The site on this integron gene cassette protein from Thermomonosporaceae posed a problem of mixed chemistry. Valines on its strands and a tryptophan in a loop lay among charged and polar side chains, and a binder covering such a surface has to replace the hydrogen bonds that polar groups lose when water leaves.

Target sequence: MSVPEHEAPAVESYVRLRSLEMHLRAHGFATQMVAGSLVVRNMTARSLCGSAGVAGDVISCRPHEDDEGRYWFFTSWQQPIAESDRITDALVMIKGYLGAPA

Starting minibinder, 71 residues in three helices: MNARERRNFEEAKELYKTSPRYRREMLGAVANLRLIVRTAKENGRDPDLIRFAEHQLGIFEEVVREAEAEA

Backbone model:
């Protein structure tokens, strides 16, 4: 009885979000892992109004039903960002909608 | 709200009403945001993080509320 048979999905999501987190931090984003999701904030870009003063998102990682179950990152709007193996593409997309930190 | 956020909001409402998969995903995302807010508060996380999470939760609760009212 060594390993739960569903451990891999949670582990795969966590590992992939941790990889993205490291790259986002290298690019100046503030990040926190909370409840299995990655909160990302651009602390140098202020929200235009009403969104707690900074630009940010809550990013999740899960199999994409339209891509044969390959793991993708998703916005809080449930829009696909990039396949999780494509970290550079994910960074470009995230910088596009959150702005690049100083 | 900027134009992108307004487009996202309106698109999310339409998808919620017309796509059972999106509806399921959005309801799951709302449940997850509630968990994020609760967990951040329980762990004594930074107040700005908690306010950000609460704001995000409010937006998606409004998407669901408006979509259900329009359906």
């Amino acid at each position: 009885m060594s390993v739960p048979e569903h451990e891999a999905p949670a582990v795969e999501s966590y590992v992939r979000l941790r990889s993205l987190e490291m790259h986002l931090r290298a690019h100046g984003f503030a990040t926190q892992m909370v409840a299995g999701s990655l909160v990302v904030r651009n602390m140098t870009a202020r929200s235009l109004c009403g969104s707690a003063g900074v630009a940010g998102d809550v990013i999740s990682c899960r199999p994409h039903e339209d891509d044969e179950g390959r793991y993708w990152f998703f916005t809080s709007w449930q829009q696909p960002i990039a396949e999780s193996d494509r970290i550079t593409d994910a960074l470009v997309m995230i910088k596009g909608y959150l702005g690049a930190p100083a | 709200m900027n134009a992108r956020e307004r487009r996202n909001f309106e698109e999310a409402k339409e998808l919620y009403k017309t796509s059972p998969r999106y509806r399921r995903e959005m309801l799951g995302a709302v449940a997850n945001l509630r968990l994020i807010v609760r967990t951040a508060k329980e762990n004594g996380r930074d107040p700005d993080l908690i306010r950000f999470a609460e704001h995000q939760l409010g937006i998606f609760e409004e998407v669901v509320r408006e979509a259900e009212a329009e359906a």

All structures and binding outcomes here were computed, not measured. Each trial made replacements in the template, the best design up to that point.

## Trial 1: Y22N and L49M

Binder Tyr22 hydrogen-bonded to the backbone of target Trp77, while binder Leu49 lay against target Gln32, Val39 and Arg41. Predicted binding with Y22N and L49M was far weaker than for the template. No reliable pose emerged. Asparagine may have been too short to reach the backbone, but either replacement could have been responsible.

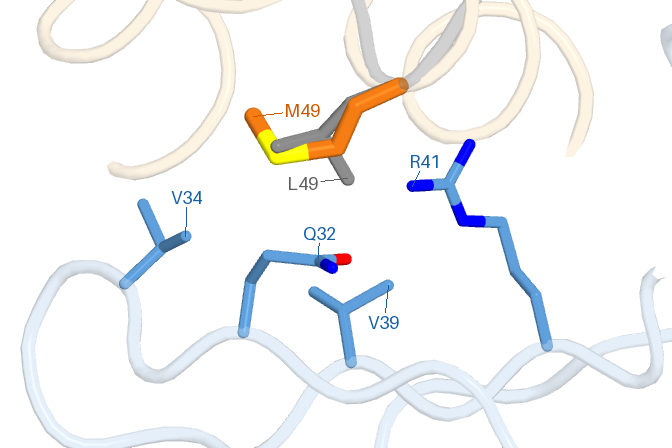
L49M overlaid on the template pose, with the old side chain gray, the new one orange, and target Gln32, Val34, Val39 and Arg41 blue. Here and below, any dashes link polar atoms that lie close in one sampled model; the text counts only contacts that most of the models share.

## Trial 2: A29Q and F52N

Binder Ala29 touched target Gln78, and binder Phe52 covered target Val39, Arg41, Gly56 and Asp57. Against the template, the A29Q and F52N variant lost heavily on predicted affinity. It could not be placed with confidence, perhaps because glutamine crowded a tight spot or asparagine offered too little nonpolar surface.

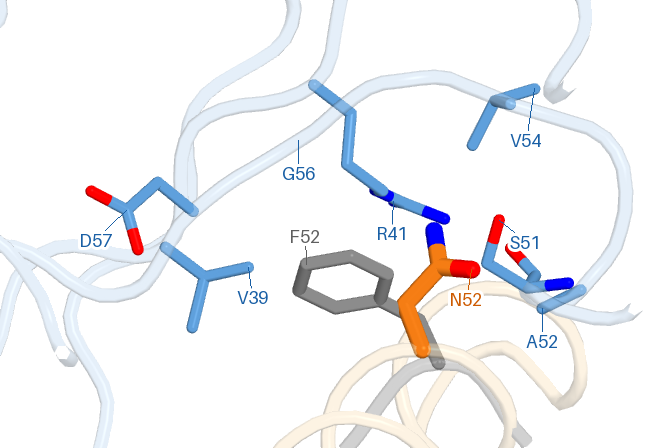
F52N overlaid on the template pose, near target Val39, Arg41, Gly56 and Asp57.

## Trial 3: R21Y

Arg21, on the binder's second helix, formed salt bridges with target Glu65 and Asp66. The R21Y variant's modelled binding underperformed the template's. Tyrosine still leaned on Glu65, but a neutral ring cannot pair charges with that acidic loop, which probably explained the loss.

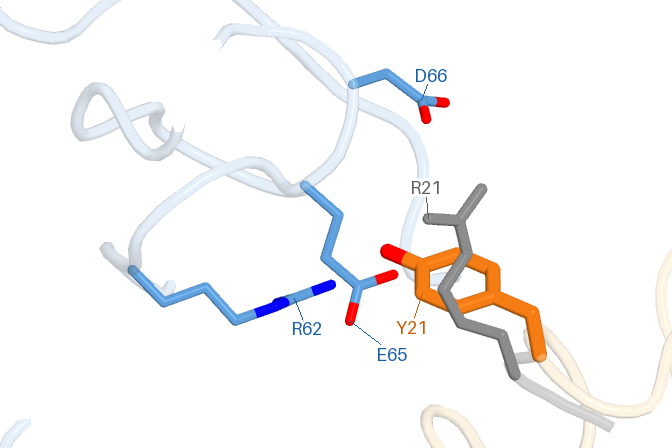
R21Y beside target Arg62, Glu65 and Asp66.

## Trial 4: M1F and Q56N

Binder Met1 had no lasting contact, whereas Gln56, on the third helix, hydrogen-bonded to target Ser76. Carrying M1F and Q56N, the binder was predicted to bind far worse than the template. Its pose was uncertain. The shortened amide seemed the likelier cause, given its place in the interface, but it was not tested alone.

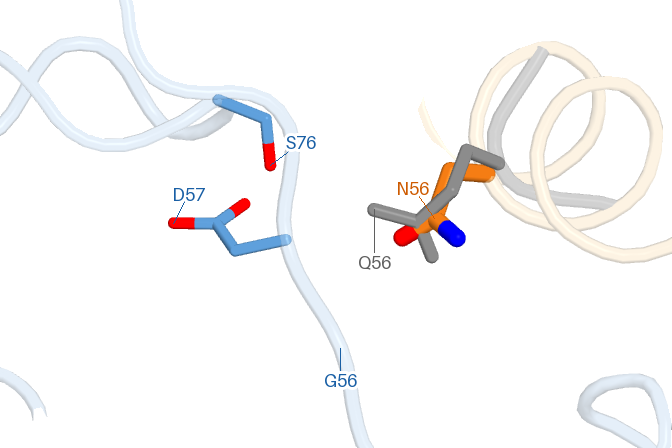
Q56N overlaid on the template pose, near target Gly56, Asp57 and Ser76.

## Trial 5: Q56H

Q56H exchanged the same glutamine, the partner of target Ser76, for histidine. With this replacement, the template was expected to be outperformed by a wide margin. The ring only grazed target Gly56, Asp57, Val58 and Ser76. Elsewhere, binder Glu25 settled against target Arg62 and binder Ala29 left target Gln78. Histidine may have filled the space better, though these contacts hardly explained so large a gain. Q56H was carried forward.

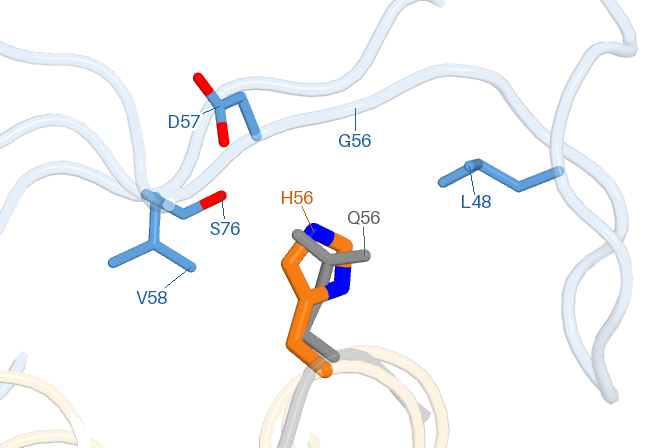
Q56H among target Leu48, Gly56, Asp57, Val58 and Ser76.

## Trial 6: N32M

Asn32, midway along the binder's second helix, hydrogen-bonded to target Ser37. Computed binding strength for N32M fell far below the template's. No convincing pose remained, suggesting that a short polar group suited this spot better than a long nonpolar one.

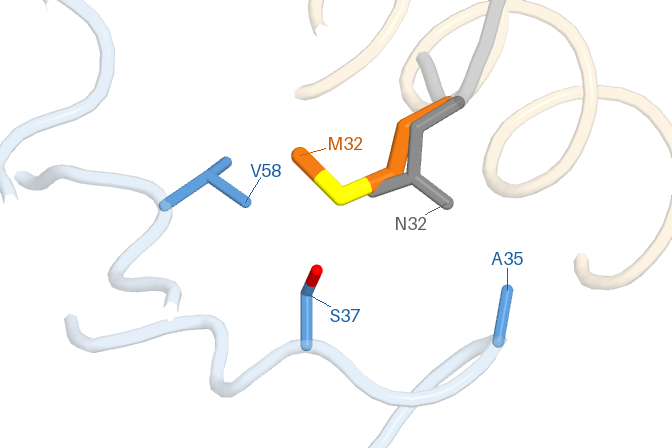
N32M near target Ala35, Ser37 and Val58.

## Trial 7: R24A and E25M

Binder Arg24 brushed target Glu65. Its neighbour Glu25 formed a salt bridge with target Arg62, while sitting near the like charge of Glu65. The R24A and E25M variant lost badly to the template on modelled affinity. The binder shifted, leaving its Ala24 free, its Met25 against target His27 and its Phe9 off target Trp77. Removing both charges may have favored another placement.

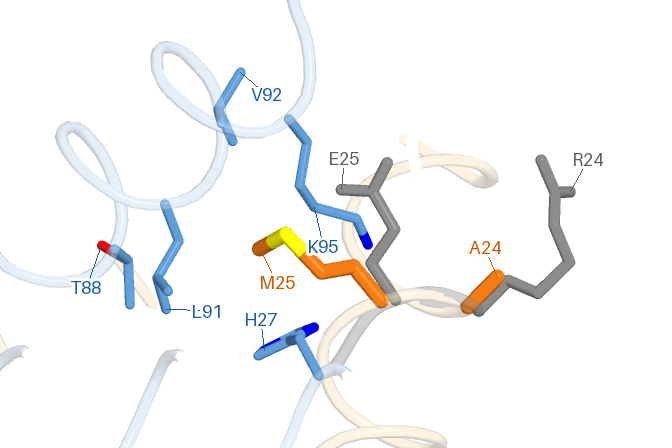
E25M and R24A, with the old binder overlaid on the new pose, near target His27, Thr88, Leu91, Val92 and Lys95.

## Trial 8: E11R and H56L

Binder Glu11 just reached target Gln79, and binder His56 rested lightly by target Val58 and its surroundings. With E11R and H56L, predicted binding outperformed the template's. Arg11 still only skimmed Gln79, but Leu56 packed against Val58. Binder Ala29 regained target Gln78, while binder Asn8 lost a hydrogen bond to Gln79. The nonpolar leucine and valine pairing was a plausible reason, although neither replacement was isolated. Both entered the template.

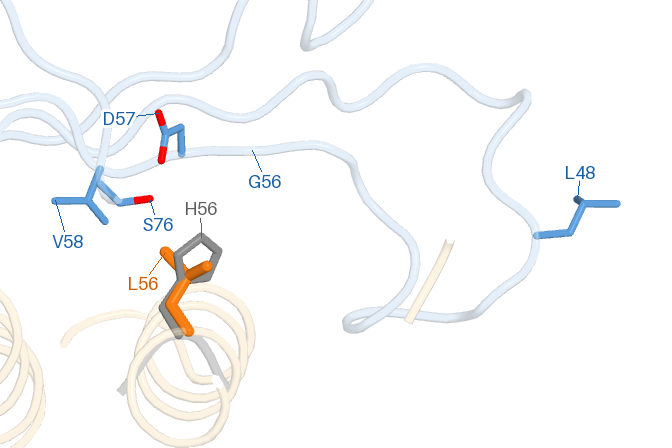
H56L among target Leu48, Gly56, Asp57, Val58 and Ser76.

## Trial 9: N8W and E25A

Binder Asn8 lay on target Trp77, while binder Glu25 paired with target Arg62 and touched Gln78. Carrying N8W and E25A, the binder was computed to bind far worse than the template. Trp8 and Ala25 kept the packing, but the salt bridge went. Despite new contacts with target Val58 and Ala35, binder Ala12 and Tyr22 lost their holds on Trp77, and binder Arg21 its bridge to target Glu65. The bulky indole may have unsettled this end.

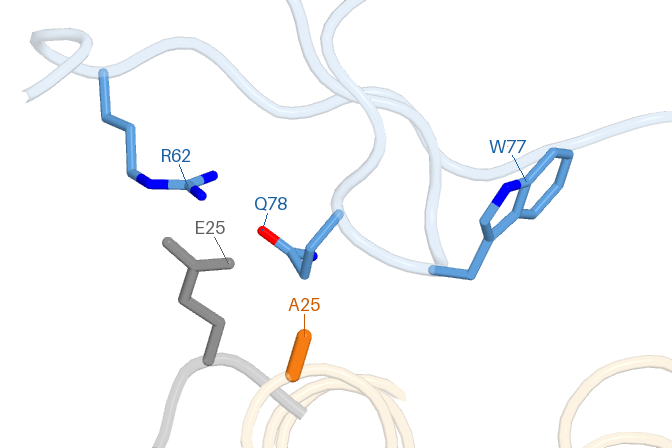
E25A beside target Arg62, Trp77 and Gln78.

## Trial 10: E25G and R45D

Binder Glu25 bridged to target Arg62, and Arg45, in a binder loop, hydrogen-bonded to the backbone of target Met33. With E25G and R45D, the template was expected to be roughly matched. Gly25 scarcely met target Gln78, and Asp45 hydrogen-bonded to target Gln32. Either the salt bridge was dispensable or the new bond offset its loss.

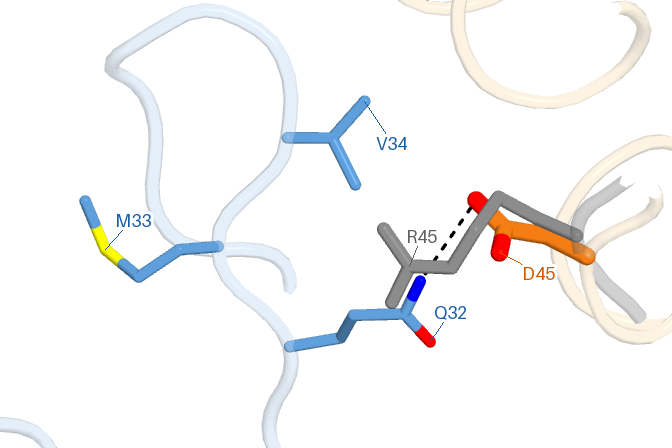
R45D beside target Gln32, Met33 and Val34.

## Trial 11: L15F

Leu15, on the binder's first helix, made glancing contact with target Gln79. Predicted binding for L15F was about level with the template's. Phenylalanine made the same faint contact, so its extra surface apparently went unused.

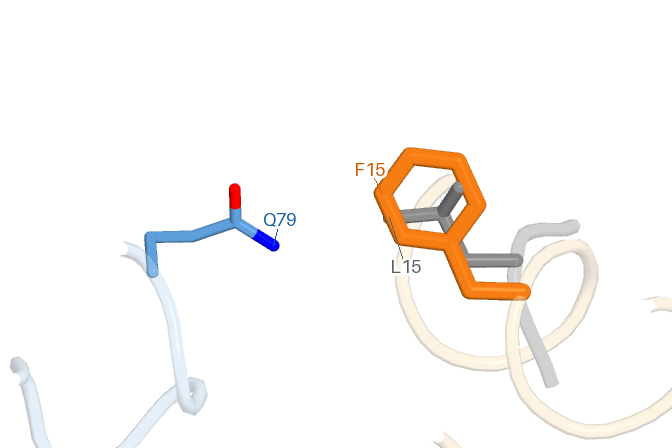
L15F near target Gln79.

## Trial 12: R51S

Arg51, on the binder's third helix, had no persistent partner on the target. The R51S variant essentially tied with the template on computed affinity. Serine found no partner either, as would suit a position outside the interface.

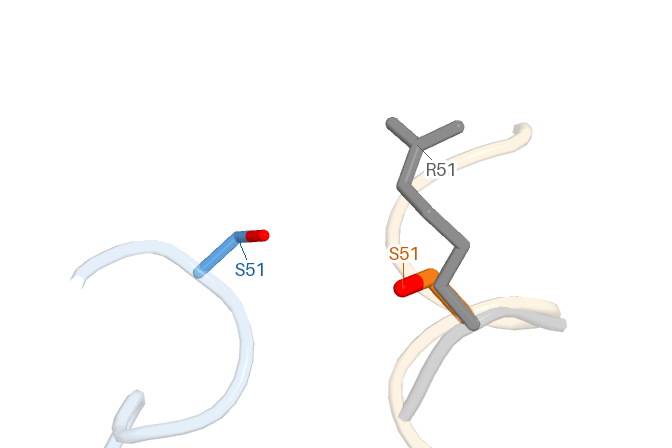
Binder replacement R51S, shown with the target's own Ser51.

## Trial 13: R21F and L49E

Binder Arg21 paired with target Glu65 and Asp66, and binder Leu49 rested on target Gln32. Modelled binding with R21F and L49E greatly underperformed the template's. Phe21 touched Glu65 without the salt bridges, Glu49 lay against target Arg41 without forming one, and binder Ala29 lost target Gln78. Lost charge pairing and a carboxylate near the target's valines could both have contributed.

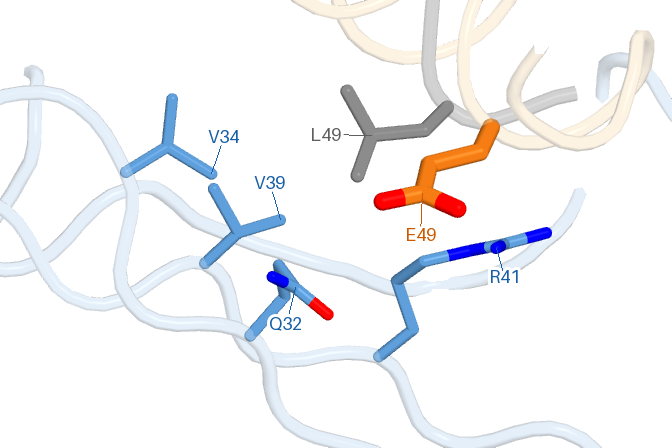
L49E among target Gln32, Val34, Val39 and Arg41.

## Trial 14: R4L and F52M

Binder Arg4 leaned on target Tyr97, and binder Phe52 spanned target Val39, Arg41, Gly56 and Asp57. Carrying R4L and F52M, the binder was predicted to bind much like the template. Leu4 lost contact, while Met52 kept all those partners except Val39. Binder Arg24 gained a salt bridge to target Glu65, and binder Leu56 left target Val58. Methionine probably supplied enough nonpolar bulk to stand in for the ring.

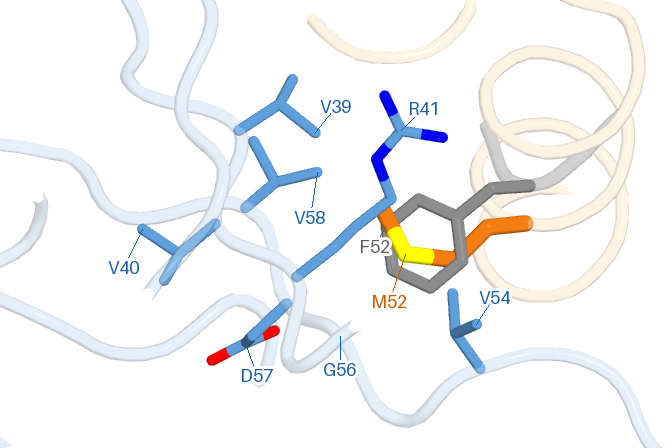
F52M near target Val39, Arg41, Gly56, Asp57 and Val58.

## Trial 15: L49E and F52S

Binder Leu49 and Phe52, a helical turn apart, together covered target Gln32, Val39, Arg41, Gly56 and Asp57. Set against L49E and F52S, the template was expected to be much the better binder. The variant had no dependable pose, plausibly because a continuous nonpolar patch had become charged and polar.

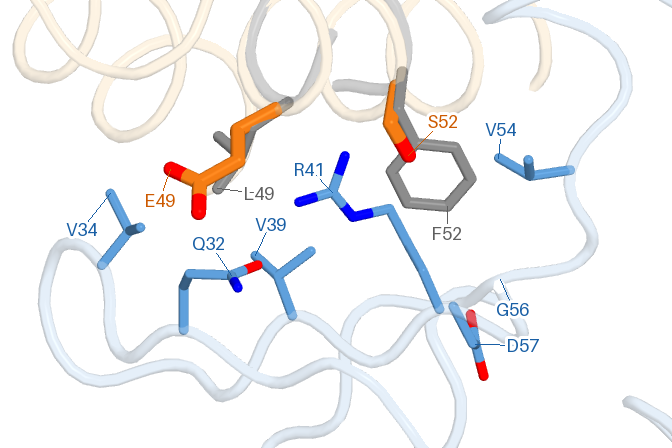
F52S and L49E overlaid on the template pose, near target Gln32, Val39, Arg41, Gly56 and Asp57.

## Trial 16: N8H and D48E

Binder Asn8 sat against target Trp77, and binder Asp48 lay just within reach of target Arg41. Computed binding with N8H and D48E seemed level with the template's. His8 kept the tryptophan contact and Glu48 formed a salt bridge with target Arg46, perhaps too exposed to water to add much.

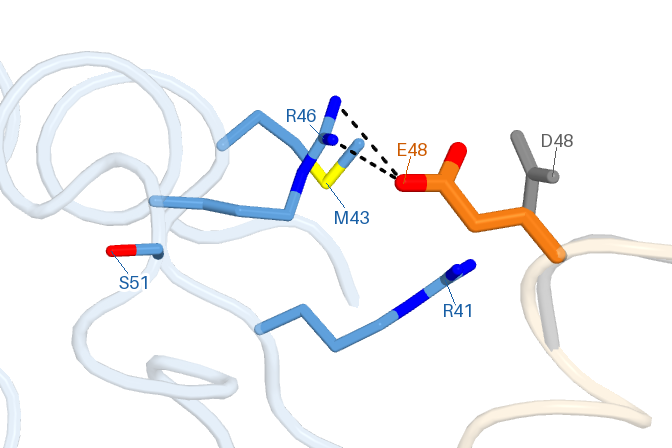
D48E near target Arg41, Met43, Arg46 and Ser51.

## Trial 17: R4P

Arg4, early in the binder's first helix, rested against target Tyr97. The R4P variant roughly tied with the template on predicted affinity. Proline gave up that contact, which suggested it mattered little, and a helix's first turn often accommodates proline.

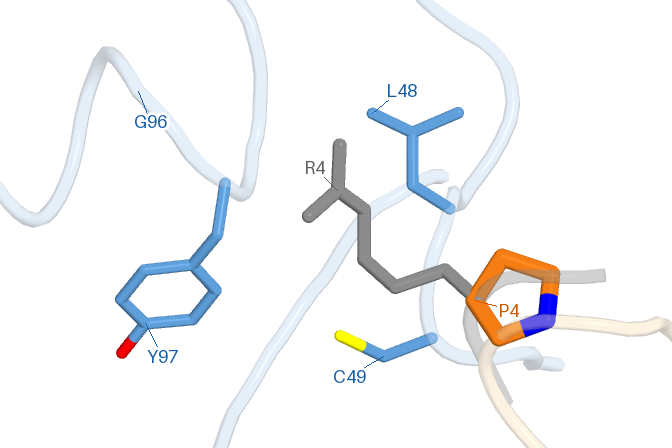
R4P near target Leu48, Cys49, Gly96 and Tyr97.

## Trial 18: R45D and F60H

Binder Arg45 hydrogen-bonded to the backbone of target Met33, and binder Phe60 lay on target Ser76 and Trp77. Modelled binding with R45D and F60H outperformed the template's, and both were kept. Asp45 hydrogen-bonded to target Gln32, while His60 preserved the packing and added hydrogen bonds to Ser76's side chain and backbone. Binder Arg11, Met26 and Leu33 also engaged target Gln79, Trp77 and Val58, respectively. A polar ring likely suited this loop, though neither replacement was tested alone.

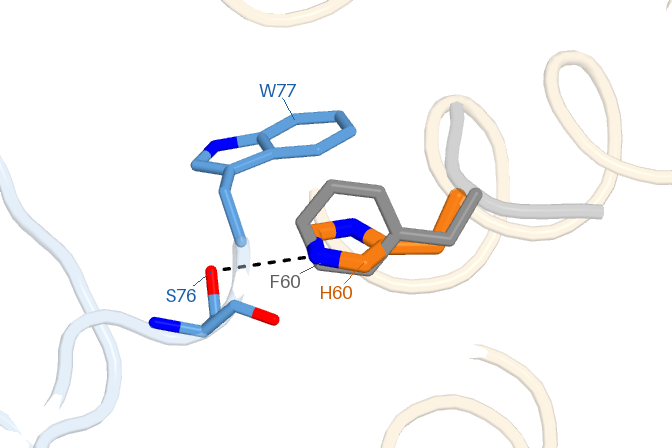
F60H beside target Ser76 and Trp77.

## What the predictions favored

The best design came from trial 18, carried E11R, R45D, Q56L and F60H relative to the start, and was predicted to bind far better than the starting design.

Final sequence: MNARERRNFERAKELYKTSPRYRREMLGAVANLRLIVRTAKENGDDPDLIRFAEHLLGIHEEVVREAEAEA

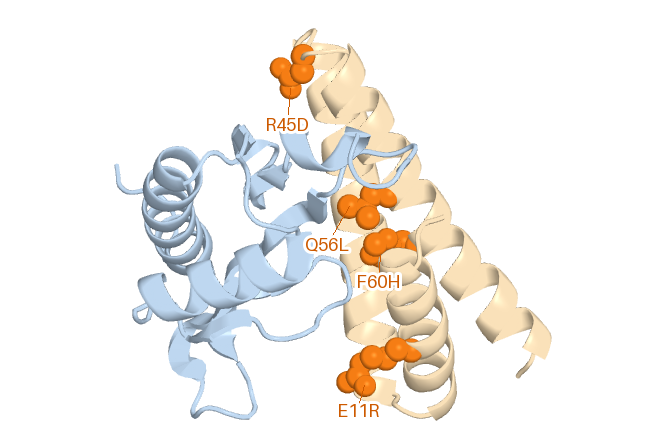
The final complex, with the target pale blue, the binder pale orange and side chains that differ from the start as orange spheres.

The predictions favored nonpolar side chains over the target's strands: leucine at binder positions 49 and 56, and phenylalanine or methionine at 52. Around them, they favored matched polar partners, with binder Arg21 facing target Glu65 and Asp66, binder Asn32 at target Ser37, and binder Tyr22 and His60 hydrogen-bonding to the target's Ser76 and Trp77 loop. The best design also paired its Asp45 with target Gln32 and kept a small Ala29. Among these positions, only 21, 32 and 56 were probed by single replacements, so the other preferences were less certain.

Binder positions 4, 15, 48 and 51 tolerated what was tried, and the need for Glu25 remained unresolved. The predictions argued against a neutral ring at 21, methionine at 32 and, on the evidence of paired replacements, an acid at 49 or short polar side chains at 22, 52 and 56.